# Editing a nanobody against a bacterial acetyltransferase

Our starting design was a nanobody of 122 residues, set against the loops of an acetyltransferase from a Chitinophagaceae bacterium, possibly just one domain of that enzyme.

Target: MIAANVTINPLAFIATGAICNTGCIVEHECAVGEFAHIGPGAVLCGNVKVGAGSFVGANAVIRQGVTIGNNAMIGAGAVVVKDVADGVTVVGVPAK

Starting nanobody: QVQLVESGGGSAQPGGSLRLSCAVSGSLSSGFVVGWFRQAPGKQRELVARIYSRGGRPNYADSVKGRFTISRDNGWNTVYLQSNSLKPEDSAVYYCNVIDLLREREEDYIYWGQGTQVTVSS

In silico complex, binder last:
């Protein structure tokens, strides 16, 4: 599902059941896994991978090249600068 | 390499206002986050506000919503924190921070200023 005012740039892949919510930005070469949720206003910088079932909170920003694992949770407003393992929750700026 | 210099700190009375400035110099990519943090004596450094260079709404700590506003000039040479309705609890050293999101991971991408003191009389 792709909500209003979503930007999805070239070579991005959005898998089955994924939600790209209102006003989020999916930059070039990102991959969004099955049933993952990209929250309102969140930004995936270039070449970001979001694993299946993961949740990226509203207005979060994910640094270029980061891999977020399966079933991970990114807190609202977080700025993620390092890879996030499967099942991990991170919050804050920078996210930990 | 990026350098950050904060200014505009000082003393205020409760209910007063201060405008903090962060002068940004050096080379940034097109995608970065600027944040204001603060640290009071004996407390952990906390995020106050942050703004993304490529759009979106600013984020604020609950403790400052409605009172503080982050903004910037058109060229991102200066980032501001307009701090209104000041309380004694707002007394802290305020730090400017930049996270450059589009730099390669081998390079430095997180930068801090030296801080500016804000003191609100009790």
């Amino acid at each position: 599902m792709i909500a209003a005012n979503v930007t999805i740039n070239p070579l991005a892949f959005i898998a089955t059941g994924a939600i790209c919510n209102t006003g989020c930005i999916v930059e070039h070469e990102c991959a969004v896994g099955e049933f993952a949720h990209i929250g309102p206003g969140a930004v995936l910088c270039g070449n970001v991978k979001v694993g299946a079932g993961s949740f990226v909170g509203a207005n979060a920003v994910i640094r270029q090249g980061v891999t977020i694992g399966n079933n991970a949770m990114i807190g609202a407003g977080a700025v993620v600068v390092k890879d996030v393992a499967d099942g991990v929750t991170v919050v804050g700026v920078p996210a930990k | 390499q990026v350098q950050l210099v904060e200014s505009g700190g000082g003393s205020a009375q409760p209910g007063g206002s201060l405008r903090l400035s962060c002068a940004v110099s050096g080379s940034l990519s097109s995608g970065f986050v600027v944040g204001w943090f603060r640290q009071a004596p004996g407390k952990q450094r906390e995020l106050v506000a942050r703004i993304y260079s490529r759009g979106g709404r600013p984020n604020y700590a609950d403790s400052v919503k409605g009172r503080f506003t982050i903004s910037r000039d058109n060229g991102w040479n200066t980032v501001y924190l307009q701090s209104n309705s000041l309380k004694p609890e707002d007394s802290a050293v305020y730090y400017c921070n930049v996270i450059d999101l589009l730099r390669e991971r081998e390079e430095d991408y997180i930068y801090w200023g030296q801080g500016t003191q804000v003191t609100v009389s009790s």

Numbering runs sequentially along each chain rather than by an antibody scheme. All structures and outcomes here were computed, and none was measured.

The nanobody's CDR3 loop lay along target Arg63 and Gln64. In CDR2, Tyr52 rested on target Val43 and Val61, while Arg54 formed a salt bridge with target Glu27. CDR1's Val33 met target Val79, and framework residues Phe37 and Leu47 covered target Val93.

Each new design was made from, and compared with, the best so far, which we call the reference.

## 1. Position 101

We begin with p.Leu101Met in CDR3. The leucine lay against target Cys45 and Arg63, with a backbone hydrogen bond to Gln64.

Predicted affinity rose, and this became the reference. Methionine kept that bond and the Arg63 contact but traded Cys45 for target Val61 and Val79. Its longer, flexible chain probably reached this hydrophobic patch more easily.

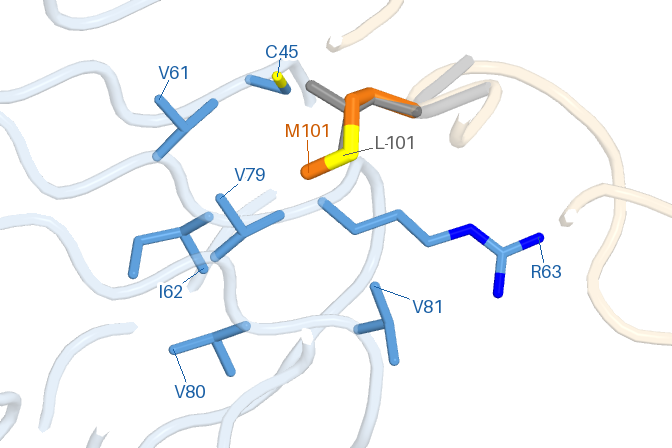
The p.Leu101Met edit near target Val61, Arg63 and Val79, with the old side chain gray, the new one orange and target residues blue. These views use one predicted model apiece and draw its polar contacts as dashes; the text counts only contacts that most of the models share.

## 2. Position 103

Next came p.Arg103Lys, at a CDR3 residue whose backbone hydrogen-bonded to target Arg63.

Predicted affinity was essentially unchanged, so the reference stayed. Lysine kept both the bond and the positive charge, which may explain the tie.

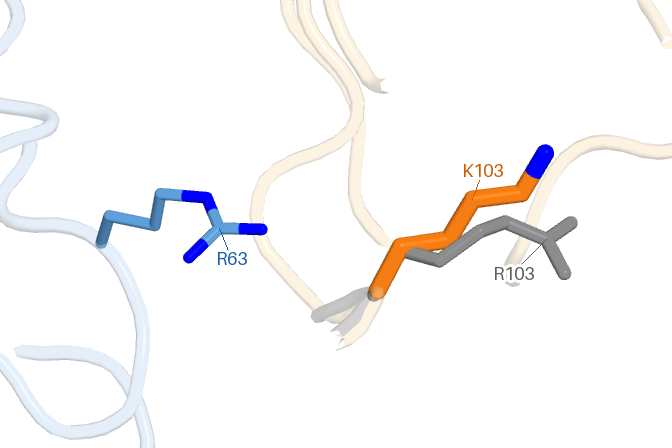
The p.Arg103Lys edit beside target Arg63.

## 3. Positions 102, 104 and 109

This design combined p.Leu102Lys, p.Glu104Thr and p.Tyr109Trp in CDR3. Leu102 had contacted target Cys45 and Gln64, Glu104 had grazed target Arg63, and Tyr109 had leaned on target Arg63 and Val81.

It was predicted to bind far worse and was dropped. No reliable placement emerged, so the contacts cannot identify a culprit.

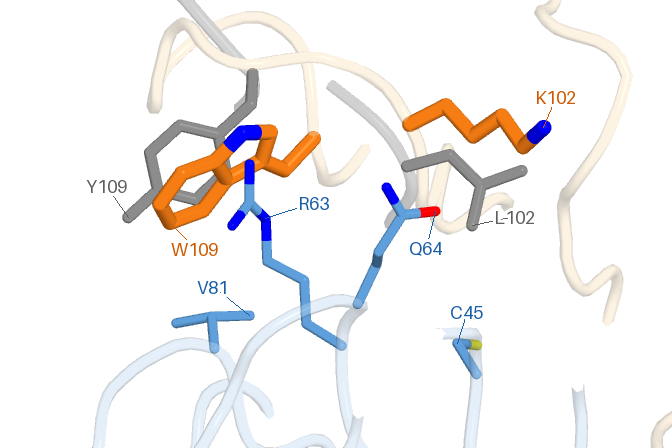
The p.Tyr109Trp and p.Leu102Lys edits with target Cys45, Arg63, Gln64 and Val81.

## 4. Positions 56, 59 and 109

Here p.Gly56Thr and p.Asn59His in CDR2 accompanied p.Tyr109Met. Binder Gly56 and Asn59 had only brushed target Gly41 and Gly77, respectively, while Tyr109 lay on target Arg63 and Val81.

The calculation strongly disfavored the set, and the reference stood. With the complex again uncertain, the cause remained unknown.

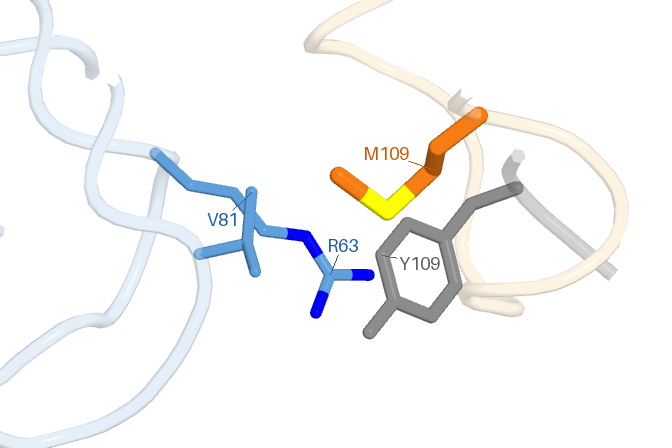
The p.Tyr109Met edit near target Arg63 and Val81.

## 5. Position 109

That same tyrosine, lying on target Arg63 and Val81, was now changed alone by p.Tyr109Asn.

Predicted affinity held about level, and the edit was not kept. Asparagine only skimmed Arg63, while binder Val33 and Met101 gained contacts with target Val61 and Ile62, respectively. Apparently the ring was dispensable, so its loss alone was unlikely to explain the previous two outcomes.

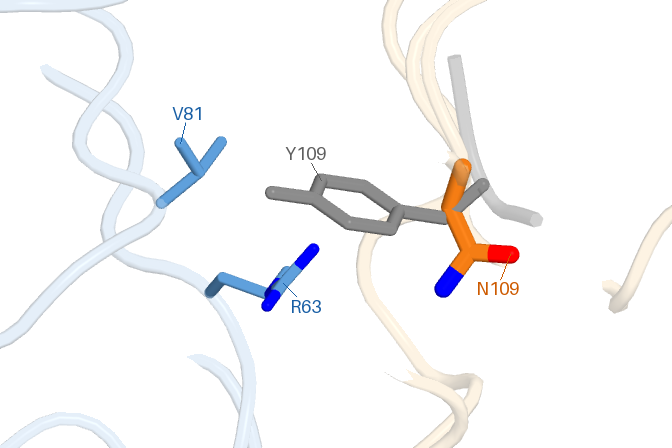
The p.Tyr109Asn edit near target Arg63 and Val81.

## 6. Position 55

In CDR2, p.Gly55Tyr replaced a glycine that scarcely reached target Ile25.

The modelled interaction got stronger, giving a new reference. Tyrosine settled against target Ile25, Glu27 and Val43 and hydrogen-bonded to Glu27. A ring bearing a hydroxyl plausibly suited this mix of hydrophobic and acidic groups.

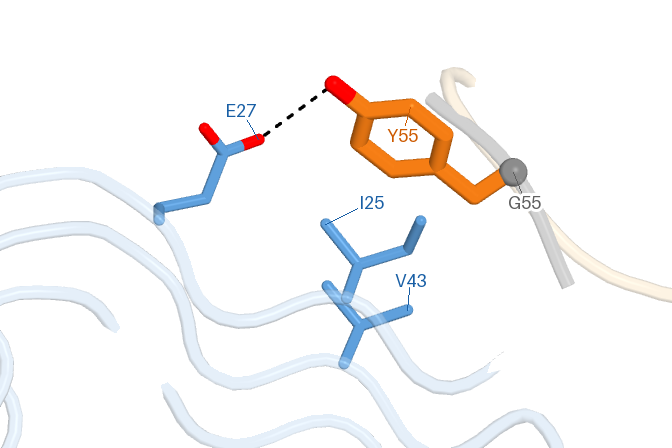
The p.Gly55Tyr edit with target Ile25, Glu27 and Val43.

## 7. Position 50

The edit p.Arg50Asn shortened a CDR2 side chain that hydrogen-bonded to the backbone of target Asn59 and Gly77 and rested on Gly77 and Val79.

The calculation had no real preference, and the reference remained. Asparagine lost those bonds, only brushing target Val79 and Val93, but binder Val33 gained target Val61. Perhaps arginine's bonds had merely repaid the cost of shedding water.

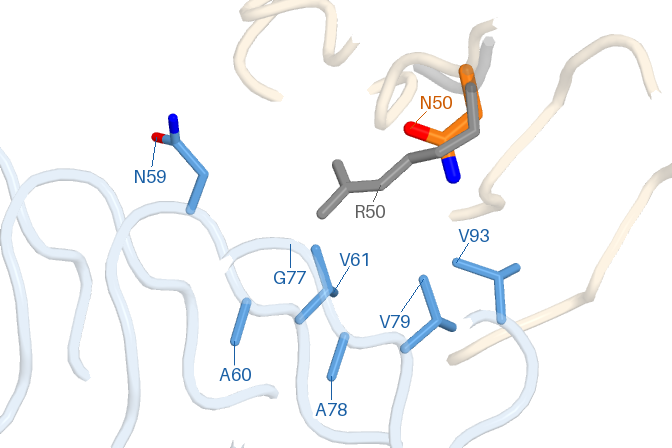
The p.Arg50Asn edit near target Asn59, Gly77, Val79 and Val93.

## 8. Positions 50, 103 and 104

Now p.Arg50Asn and p.Arg103Lys returned alongside p.Glu104Gly. Arg50 had bonded to target Asn59 and Gly77, Arg103's backbone had bonded to target Arg63, and Glu104 had grazed Arg63.

This design was predicted to bind better, and all three edits entered the reference. The new residues made only glancing contacts, but binder Glu106 gained a backbone hydrogen bond to target Arg63 and a contact with Lys82. Glycine may have let CDR3 resettle, although that edit was never tested alone.

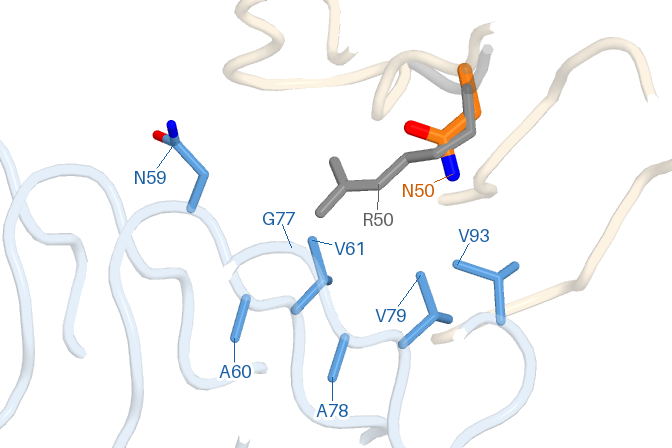
The p.Arg50Asn edit with target Asn59, Gly77, Val79 and Val93.

## 9. Position 102

With p.Leu102His, we return to a leucine that touched target Cys45 and made a backbone hydrogen bond to Gln64.

Predicted affinity fell sharply, and leucine stayed. Histidine still met Cys45 but lost the bond, and binder Asp100 and Glu106 lost theirs to target Arg63. The polar ring may have fitted poorly, shifting the loop.

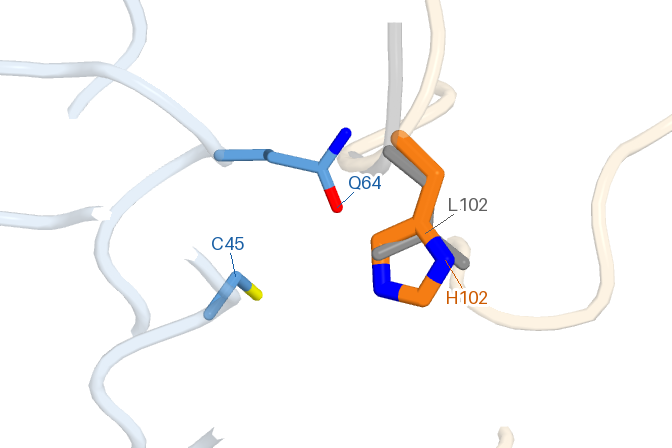
The p.Leu102His edit beside target Cys45 and Gln64.

## 10. Positions 50, 55 and 59

This design carried p.Asn50Phe, p.Tyr55Glu and p.Asn59Gly. Tyr55 had engaged target Ile25, Glu27 and Val43. Binder Asn50 had skimmed target Val79 and Val93, and binder Asn59 had skimmed target Asn59 and Gly77.

The modelled interaction got much weaker, so none was retained. Phe50 reached target Gly77, Gly59 made no lasting contact, and Glu55 kept only target Ile25. Placing an acid near target Glu27 was plausibly costly, though the edits could not be separated.

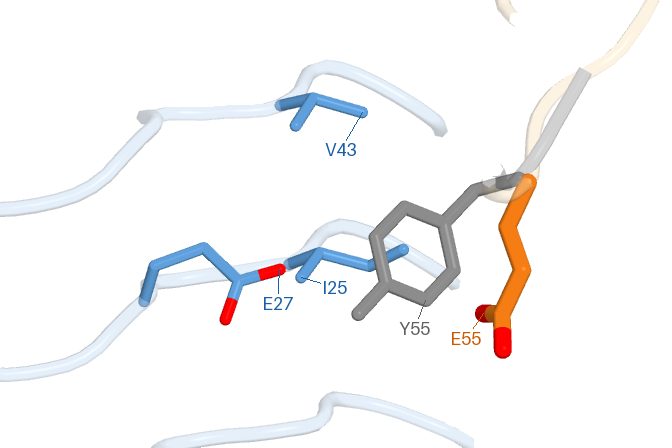
The p.Tyr55Glu edit with target Ile25, Glu27 and Val43.

## 11. Position 100

The edit p.Asp100Ser altered a CDR3 residue whose backbone bonded to target Arg63.

Predicted affinity was lower, and aspartate remained. Serine kept the bond, but binder Asp108 lost its own to Arg63, and Glu106 left target Lys82. The negative charge may have helped hold the loop beside these basic residues.

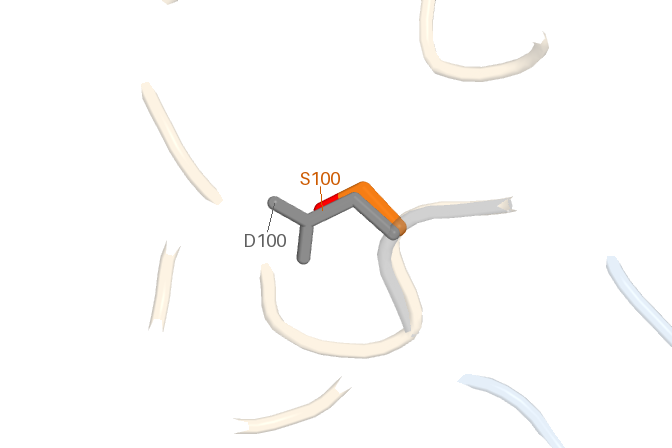
The p.Asp100Ser edit, with no target residue close enough to draw.

## 12. Position 99

Next door, p.Ile99Val trimmed a side chain loosely bordering target Arg63, Val79, Val81, Val93 and Pro94.

The calculation disfavored it, and isoleucine stayed. Valine sat against Val79, but binder Tyr55 lost its hydrogen bond to target Glu27 and its contact with Val43. The smaller residue may have let the nanobody tilt.

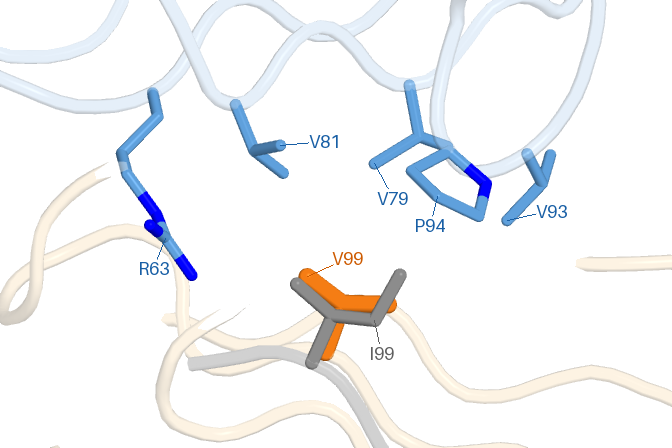
The p.Ile99Val edit among target Arg63, Val79, Val81, Val93 and Pro94.

## 13. Position 103

The edit p.Lys103Arg restored the original residue where lysine only grazed target Arg63.

This design was predicted to bind worse, so lysine remained. Arginine regained its backbone bond to Arg63, but binder Glu106 and Asp108 lost theirs, and Glu106 left target Lys82. Since the two residues had tied earlier, lysine's advantage apparently depended on the other edits made since.

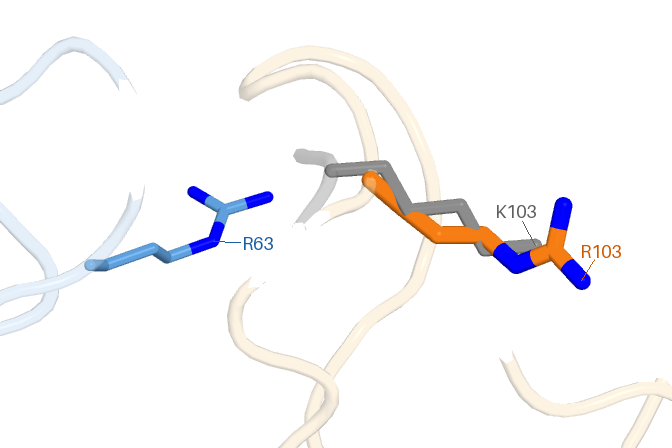
The p.Lys103Arg edit beside target Arg63.

## 14. Position 59

In CDR2, p.Asn59Gln lengthened a residue at the fringe of target Asn59 and Gly77.

Predicted affinity fell, and the edit was dropped. Glutamine hydrogen-bonded to Gly77's backbone, yet binder Val33 left target Val61, and Asp100 and Glu106 lost their bonds to target Arg63. The local gain seemingly cost a better fit elsewhere.

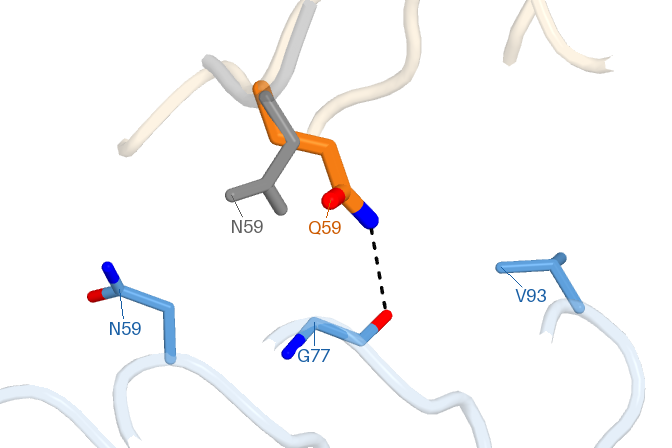
The p.Asn59Gln edit near target Asn59, Gly77 and Val93.

## 15. Positions 101, 103 and 108

Here p.Met101Asp, p.Lys103Trp and p.Asp108Trp came together. Met101 had covered target Val61, Ile62, Arg63 and Val79 and bonded to Gln64's backbone. Lys103 had brushed target Arg63, and Asp108's backbone had bonded to it.

Predicted affinity was far lower, and the reference stood. No dependable complex emerged. A charge on the hydrophobic patch was one plausible cause, and the bulky tryptophans another.

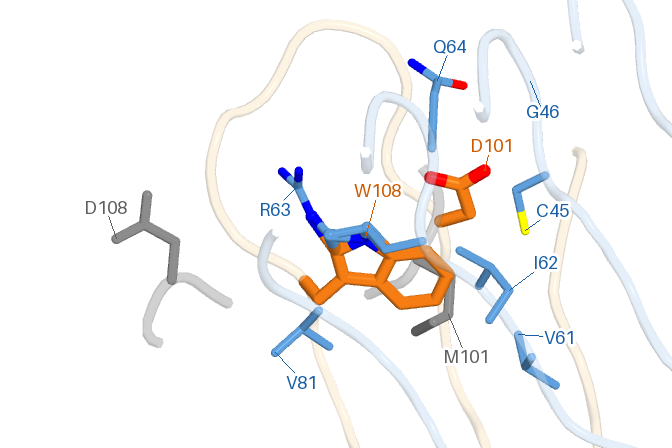
The p.Met101Asp and p.Asp108Trp edits near target Val61, Ile62, Arg63, Gln64 and Val81.

## 16. Positions 52, 100 and 103

This design joined p.Tyr52Ser, p.Asp100Asn and p.Lys103Arg. Tyr52 had rested on target Val43 and Val61, Asp100's backbone had bonded to target Arg63, and Lys103 had grazed it.

The calculation heavily disfavored the combination, which was discarded, and could not place it with confidence. Arg103 had already been disfavored alone in this reference; losing the ring and the acid may have added to the cost.

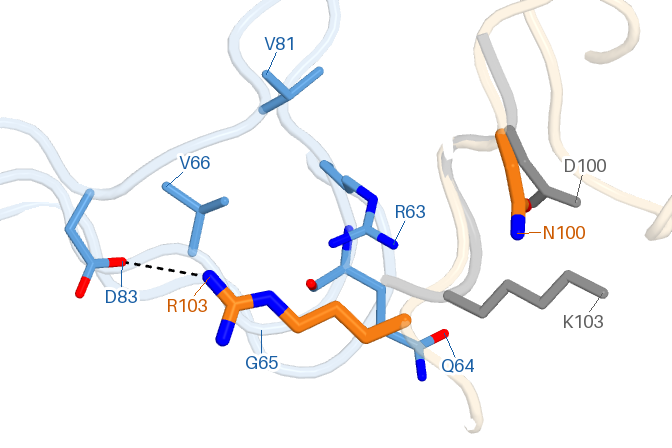
The p.Lys103Arg and p.Asp100Asn edits near target Arg63, Gln64 and Asp83.

## What the predictions favor

The best overall was design 8, carrying p.Arg50Asn, p.Gly55Tyr, p.Leu101Met, p.Arg103Lys and p.Glu104Gly. It was predicted to bind far better than the start, with a confidently modelled interface.

Final nanobody: QVQLVESGGGSAQPGGSLRLSCAVSGSLSSGFVVGWFRQAPGKQRELVANIYSRYGRPNYADSVKGRFTISRDNGWNTVYLQSNSLKPEDSAVYYCNVIDMLKGREEDYIYWGQGTQVTVSS

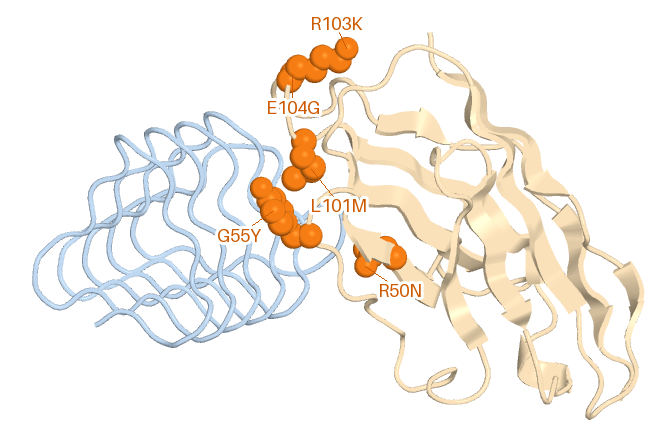
The final complex, with the target pale blue, the binder pale orange and side chains that differ from the start as orange spheres.

The predictions favor hydrophobic cover for this target's valine-rich surface: methionine at binder position 101 over target Val61, Ile62 and Val79, supported by Ile99 and by Leu102 at target Cys45. Binder Val33, Phe37 and Tyr52 also covered target valines, though none was tested alone. Near target Glu27, they favor tyrosine at binder position 55, beside the salt bridge from Arg54.

Along target Arg63, Gln64 and Val81, they favor a CDR3 offering backbone hydrogen bonds, with Asp100, Glu106 and Asp108 engaged and Lys103 in the context of Asn50 and Gly104. They disfavor histidine at binder position 102, serine at 100, valine at 99 and glutamine at 59. Less certainly, they argue against acids at 55 or 101 and against shrinking Tyr52.